Student: The target is a VapC family toxin from an Actinomycetota type II toxin-antitoxin system: MAHGRGARVVVSSITLTEVLRGGPRDAAVHRVLARIGIVPVTPELARLAGELLGATGLSGHRCAIDAVVAVTALRADRPAVLLTSDVDDLHRLVDEPDRPKDSRVVVVHV

The starting minibinder has 66 residues: GEFELPNESTGEYYTFELSEEMKELLREVIREMREQVEEARRRFGPPAARVRMAIIVEPNAEEEAQ

Computed backbone of the complex, before any changes:
Amino acid sequence: MAHGRGARVVVSSITLTEVLRGGPRDAAVHRVLARIGIVPVTPELARLAGELLGATGLSGHRCAIDAVVAVTALRADRPAVLLTSDVDDLHRLVDEPDRPKDSRVVVVHV
Amino acid sequence: GEFELPNESTGEYYTFELSEEMKELLREVIREMREQVEEARRRFGPPAARVRMAIIVEPNAEEEAQ
């Protein structure tokens, strides 16, 4: 028997390149990172990200980080929510038209 | 700004319930990452300021049922 349980918060390790800058605010970011999961970017995830860019036609140079985030979210257990400060490319990258709406990755602007 | 995670009951979107502890953690994560992203944008300006945070919320691993 399975019940809806709780949730966990994770980020791709690639997101660290976006949210750490070597300045005084890094300490606060490290404090929250210590309390959440960090998903490594494996060679498999990187390959899937490249394939996703190819399938969507988005620029690989401009969208590589987004593509890694997208494939990480797409492989998460469902339902899954992707919270981001910039929804445009991520919404396109995680779009799953063949999947029922209630089981898709949902992108939310924050 | 305060963030509310989309959840349950609309029929088009299903999500897990978050404990109050997890909601607070998520608010803290969002706040600290947003502040860093916005600081980077202020210091470096456009067009090099396309810095983004991305956070994934997923269900915990299924536990054994009784």

How do they meet?

Tutor: The binder's helix lies against target V19, V29, V32 and I36. Its third strand pairs with target strands around V10 and L83, and the preceding loop faces acidic target E18, D66 and D86. All structures and binding effects here are predictions, as none of these binders has been made or tested.

Student: What do E32V and A40I do in trial 1?

Tutor: Predicted affinity increases, making this the running best. On the binder's helix, V32 keeps glutamate's contacts with target A28 and V32 and adds target V29. Binder A40 only grazes target R21, whereas isoleucine rests against it and target V19. Both mutations plausibly improve nonpolar packing, though their contributions cannot be separated.

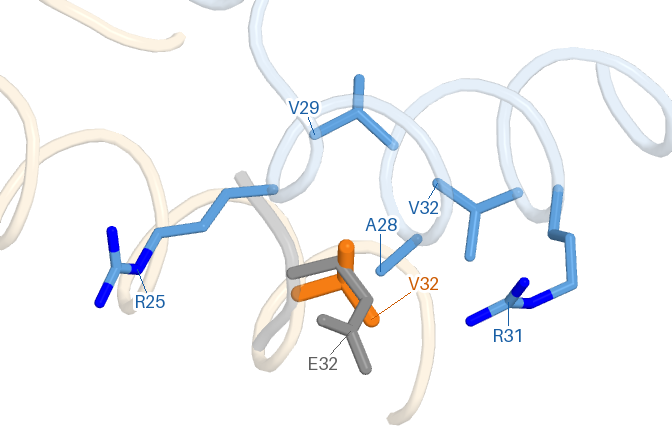
E32V is shown near target A28, V29 and V32, with the old side chain gray, the new one orange and target residues blue. These views use one predicted model apiece and draw its polar contacts as dashes; the text follows the consensus of the predictions, so the two can differ.

Student: And F16Y, R50N and V57T in trial 2?

Tutor: They are computed to be unfavorable and are dropped. Binder Y16 loses target A7 and P79, while binder N50 escapes a like charge, target R62. In the third strand, T57 loses valine's backbone pairing with target V81. The binder shifts, suggesting disturbed strand alignment.

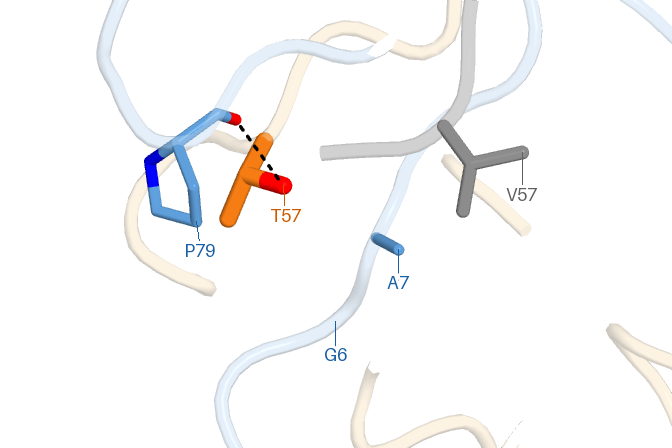
V57T is shown near target G6, A7 and P79, with the old binder overlaid on the new pose.

Student: What about R52K alone in trial 3?

Tutor: This is expected to be a stronger binder and becomes the running best. In this loop, arginine forms a salt bridge with target D66. Lysine bridges to both target D66 and D86 and hydrogen-bonds to the latter's backbone. Its compact charged tip may fit this acidic patch better.

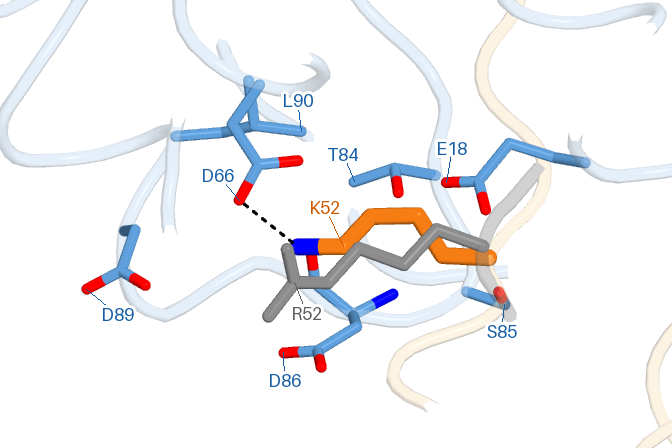
R52K is shown among target E18, D66 and D86.

Student: How does trial 4 fare with E8K, M22E, E35D and A54S?

Tutor: The set is computed to be favorable, and all four carry forward. Binder loop position 8, previously free, engages target H109 and V110. On the helix, E22 turns a glancing contact into a hydrogen bond with target A7's backbone, while D35 has no lasting partner. In the third strand, S54 still touches target V69 and adds a hydrogen bond to target T84, which alanine's methyl cannot make. Any of these could contribute.

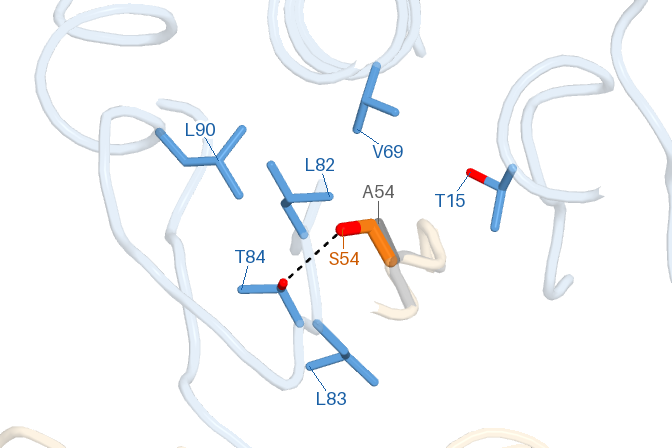
A54S is shown beside target V69 and T84.

Student: What follows from V29A and M53F in trial 5?

Tutor: Predicted affinity decreases, so neither stays. Shortening binder helix residue 29 removes light contacts with target V9 and I36. In the loop, F53 retains methionine's backbone bonds but trades packing against target T84 for target V110.

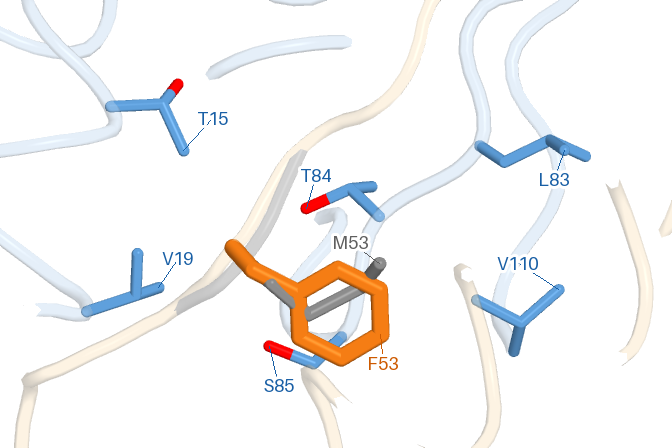
M53F is shown near target T84, S85 and V110.

Student: And M53F by itself in trial 6?

Tutor: It too is computed to be unfavorable and is discarded. The same trade occurs, and binder N7 again loses target V108 and H109. Flexible methionine may suit this setting better than a rigid ring.

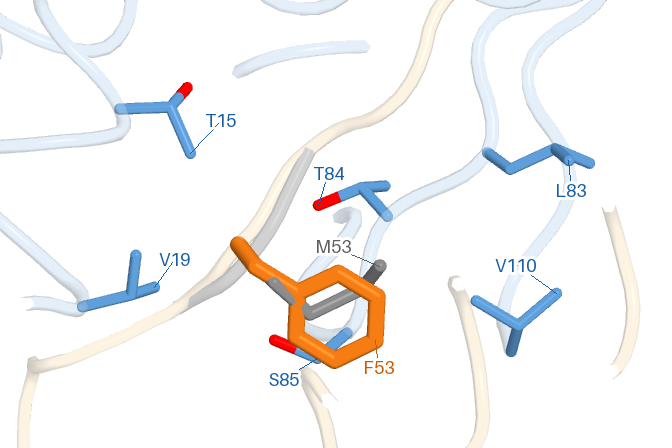
M53F is shown with target L83, T84, S85 and V110.

Student: Trial 7 pairs M33I with V57D. What happens?

Tutor: Predicted affinity decreases sharply, and the running best stands. Binder M33 nestles against target V19, V29 and L33, a patch isoleucine only skims. Binder D57 pairs with target P79 instead of V81 and forms a salt bridge with target R5 as the binder shifts. A charge probably sits poorly where valine meets target L83.

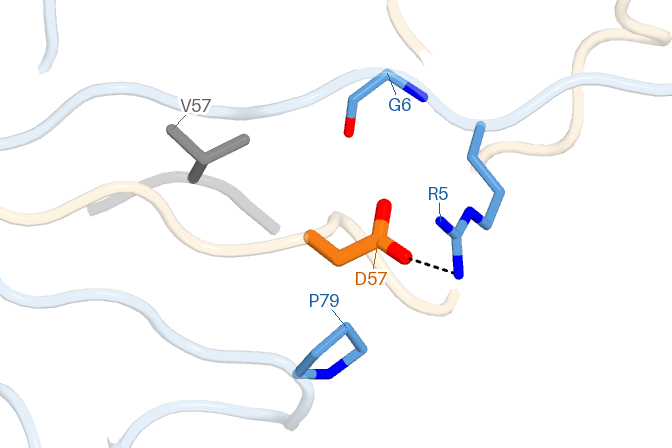
V57D is shown near target R5, G6 and P79, with the old binder overlaid on the new pose.

Student: What about I40L and F44R in trial 8?

Tutor: This is expected to be a much weaker binder and is set aside. On the helix, L40 retains target V19 and R21, but R44 loses phenylalanine's contact with that arginine. Like charges may repel, although leucine's different shape could also matter.

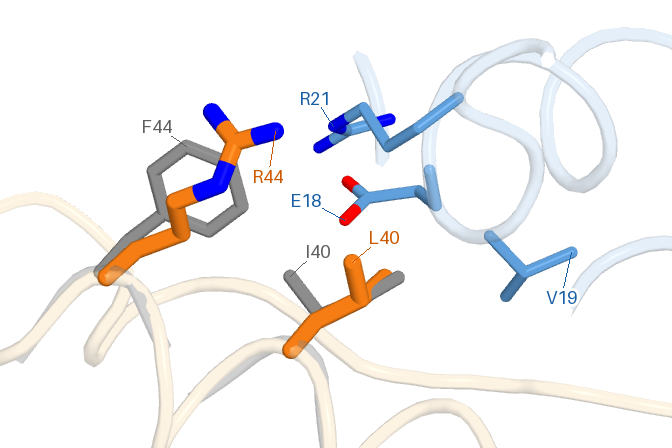
I40L and F44R are shown beside target E18, V19 and R21.

Student: And trial 9, with E22A, F44L, K52R and E58D?

Tutor: They are computed to be strongly unfavorable, and none is kept. Binder A22 and L44 lose their hold on the target. Binder R52 makes salt bridges but lacks lysine's bonds to the backbone of target D86 and D88. In the third strand, D58 loses the salt bridge to target R8, probably because aspartate is shorter.

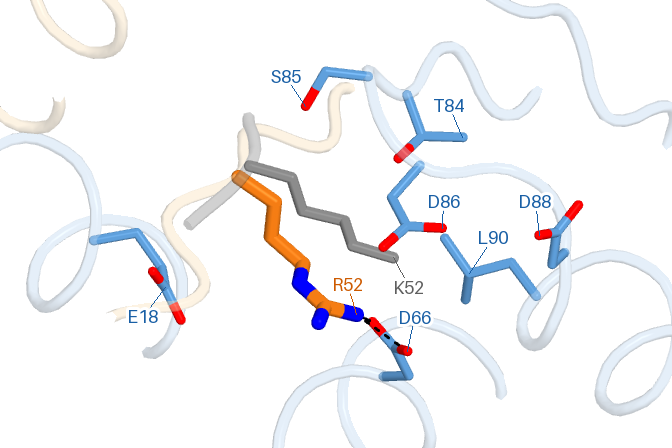
K52R is shown among target D66, D86 and D88.

Student: What does R34K do in trial 10?

Tutor: Predicted affinity decreases, so arginine stays on the helix. Both side chains touch target V110, and lysine even adds a hydrogen bond there. Binder L5 and N7 lose contacts elsewhere, but the local changes do not explain the result.

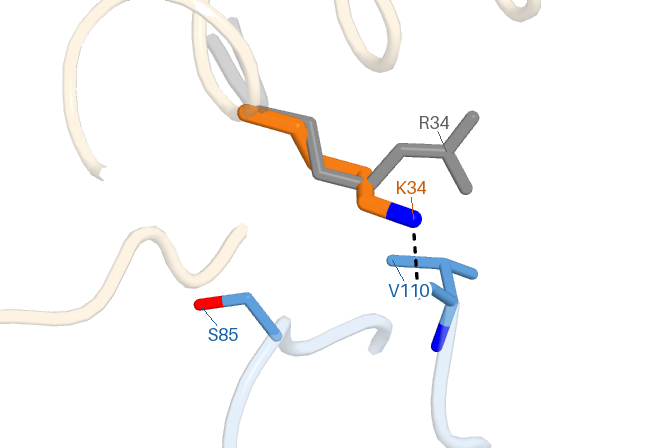
R34K is shown near target S85 and V110.

Student: And V51A in trial 11?

Tutor: It is expected to be a far weaker binder, so valine remains. This loop valine lies against target E18, whereas alanine only brushes target E18 and R21. Its branched side chain may both cover that surface and steady the loop.

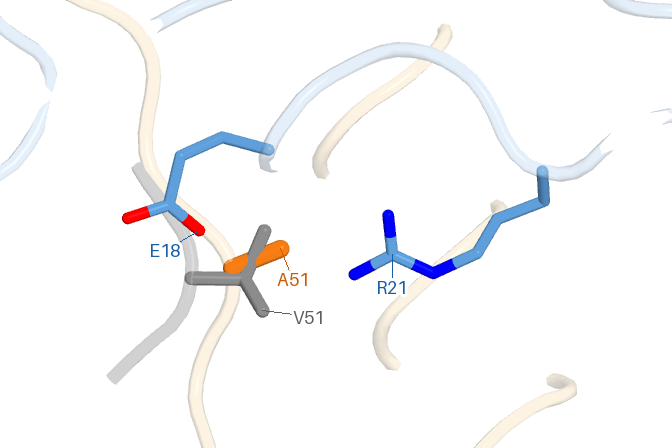
V51A is shown beside target E18 and R21.

Student: How about V57A in trial 12?

Tutor: The mutation is computed to be unfavorable and is dropped. Backbone pairing with target V81 survives, but contact with target L83 disappears. This suggests the strand benefits from nonpolar bulk as well as hydrogen bonds.

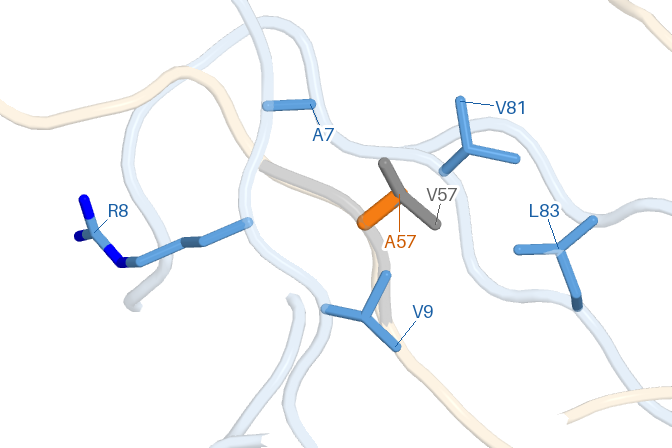
V57A is shown near target V9, V81 and L83.

Student: Trial 13 brings K8Q, V32L, Q36N and K52S. What is the result?

Tutor: Predicted affinity decreases steeply, leaving the running best unchanged. Binder Q8 loses target H109 and V110, binder L32 loses target V29, and binder N36 keeps its hydrogen bonds but no longer packs against target V19. Short, neutral serine at binder position 52 gives up the salt bridge to target D66. The cost may be shared.

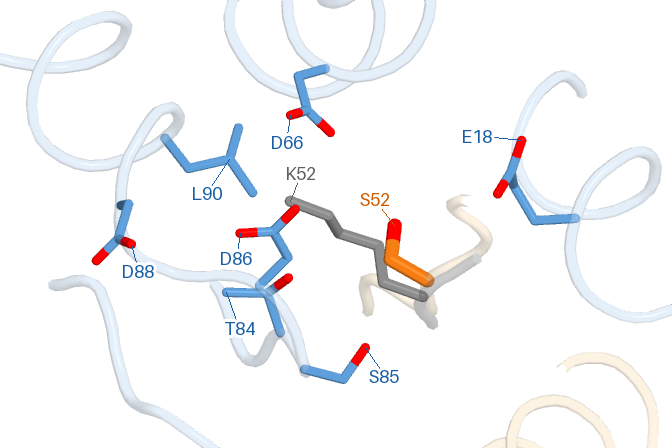
K52S is shown among target E18, D66 and D86.

Student: And N7D, Q36R, S54A and N60P in trial 14?

Tutor: This is expected to be a weaker binder and is not retained. Binder R36 gains a salt bridge to target D26, but binder D7 disengages and A54 loses the hydrogen bond to target T84. Proline at binder position 60 lacks an amide hydrogen, consistent with its lost backbone pairing to target G6.

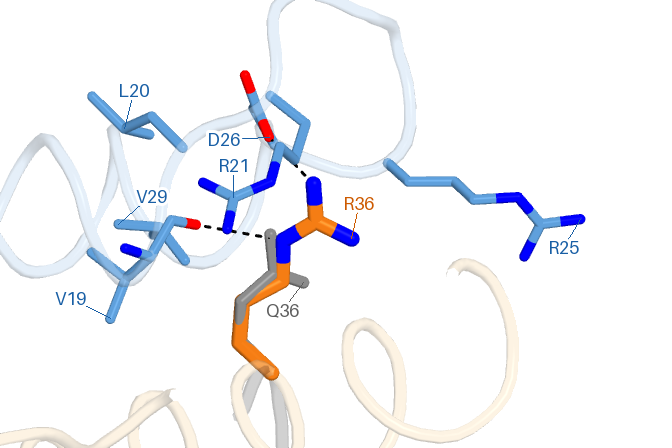
Q36R is shown near target V19, R25, D26 and V29.

Student: What do Y14V, R34K and M53F give in trial 15?

Tutor: Predicted affinity decreases, and all are dropped. In the binder's second strand, tyrosine spans target V81, V106 and V108, while the smaller valine reaches only the last. The other mutations, each computed to be unfavorable alone, repeat their earlier contacts, so Y14V's own effect is uncertain.

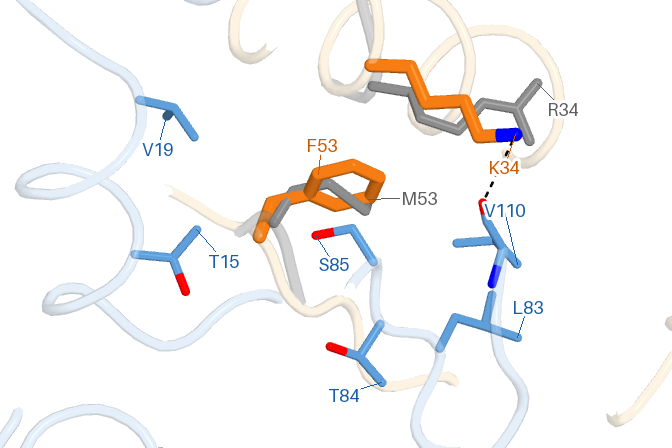
M53F and R34K are shown with target T84, S85 and V110.

Student: How about F16M, P59L and E63V in trial 16?

Tutor: Predicted affinity increases, giving a new running best. Binder M16 loosens contact with target V81, but binder L59 now touches it and pairs with target P79's backbone, using an amide that, unlike proline's, can presumably donate a hydrogen bond. Binder position 63, previously unengaged, pairs with target G4 and touches target G6. Extended backbone pairing is a plausible explanation, though no mutation is isolated.

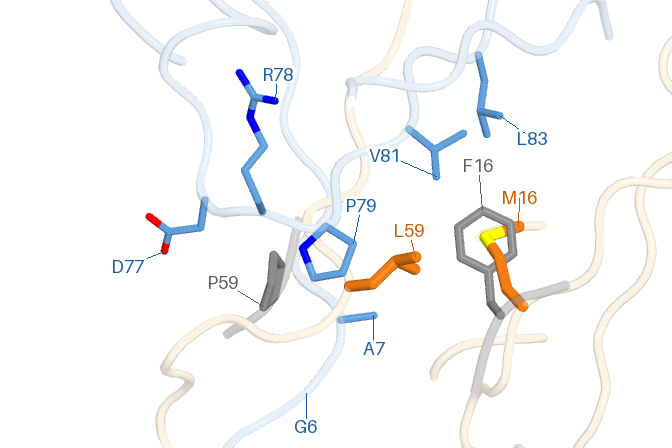
P59L and F16M are shown near target D77, R78, P79 and V81.

Student: And Y14P, K52R and E62P in trial 17?

Tutor: They are computed to be highly unfavorable and are discarded. Binder P14 retains only target V106, binder R52 loses hydrogen bonds to target E18, D86 and D88, and binder position 62 moves from target H3 to R5. Both prolines fall in strands, which they may distort.

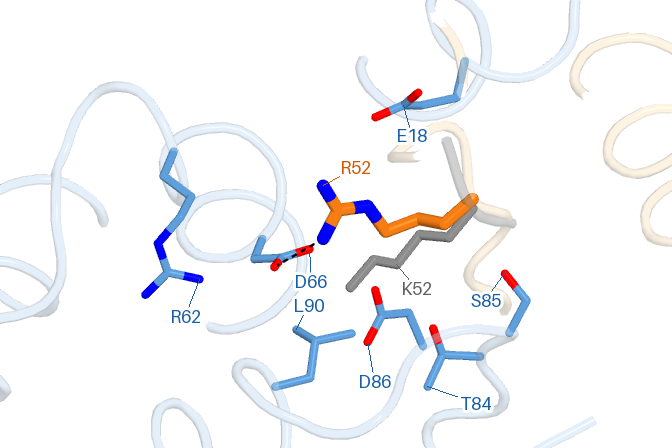
K52R is shown beside target E18, D66 and D86.

Student: What happens with V29A, F44D and M53F in trial 18?

Tutor: Predicted affinity is about unchanged, so the running best stays. Binder A29 loses target I36, binder D44 only grazes target R21, and binder F53 again swaps packing from target T84 to V110. The contacts do not explain why this is tolerated when V29A with M53F is computed to be unfavorable in trial 5. Aspartate's charge near target R21, or the changed background, might compensate.

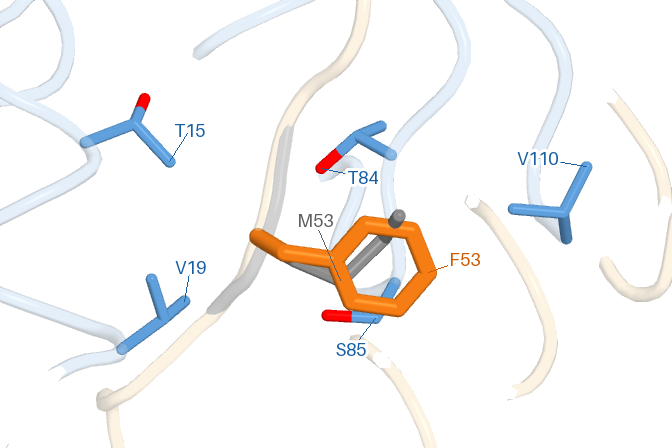
M53F is shown near target V19, T84, S85 and V110.

Student: Which design is best overall?

Tutor: The one from trial 16, expected to be a much stronger binder than the start, with a confidently predicted interface. It carries E8K, F16M, M22E, E32V, E35D, A40I, R52K, A54S, P59L and E63V: GEFELPNKSTGEYYTMELSEEEKELLREVIRVMRDQVEEIRRRFGPPAARVKMSIIVELNAEVEAQ

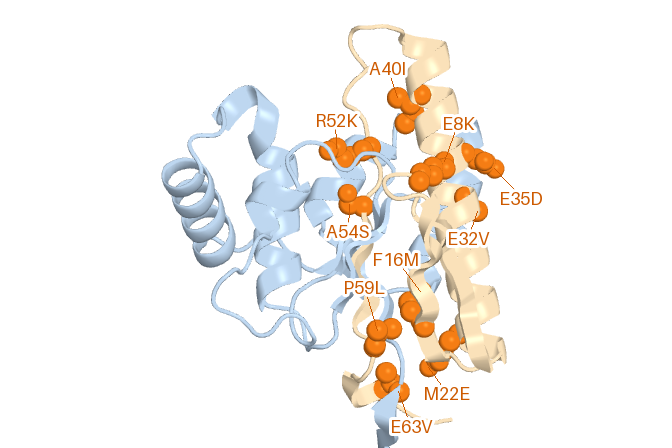
The final complex is shown with the target pale blue, the binder pale orange and side chains that differ from the start as orange spheres.

Student: So what does this target want from a binder?

Tutor: From single mutations, the predictions favor branched V51 against target E18, lysine at 52 between target D66 and D86, flexible M53 by target T84, nonpolar V57 against target L83, and arginine over lysine at 34.

Less certainly, from grouped mutations, they favor nonpolar V32, M33 and I40 on the binder's helix, binder K8 at the target's C-terminus, a small hydroxyl at binder position 54, binder E58 reaching target R8, and backbone pairing extended through binder L59 and V63. They argue against shrinking binder positions 51 or 57, and probably against polar residues at 57, a positive charge at 44 and prolines in the binder's strands.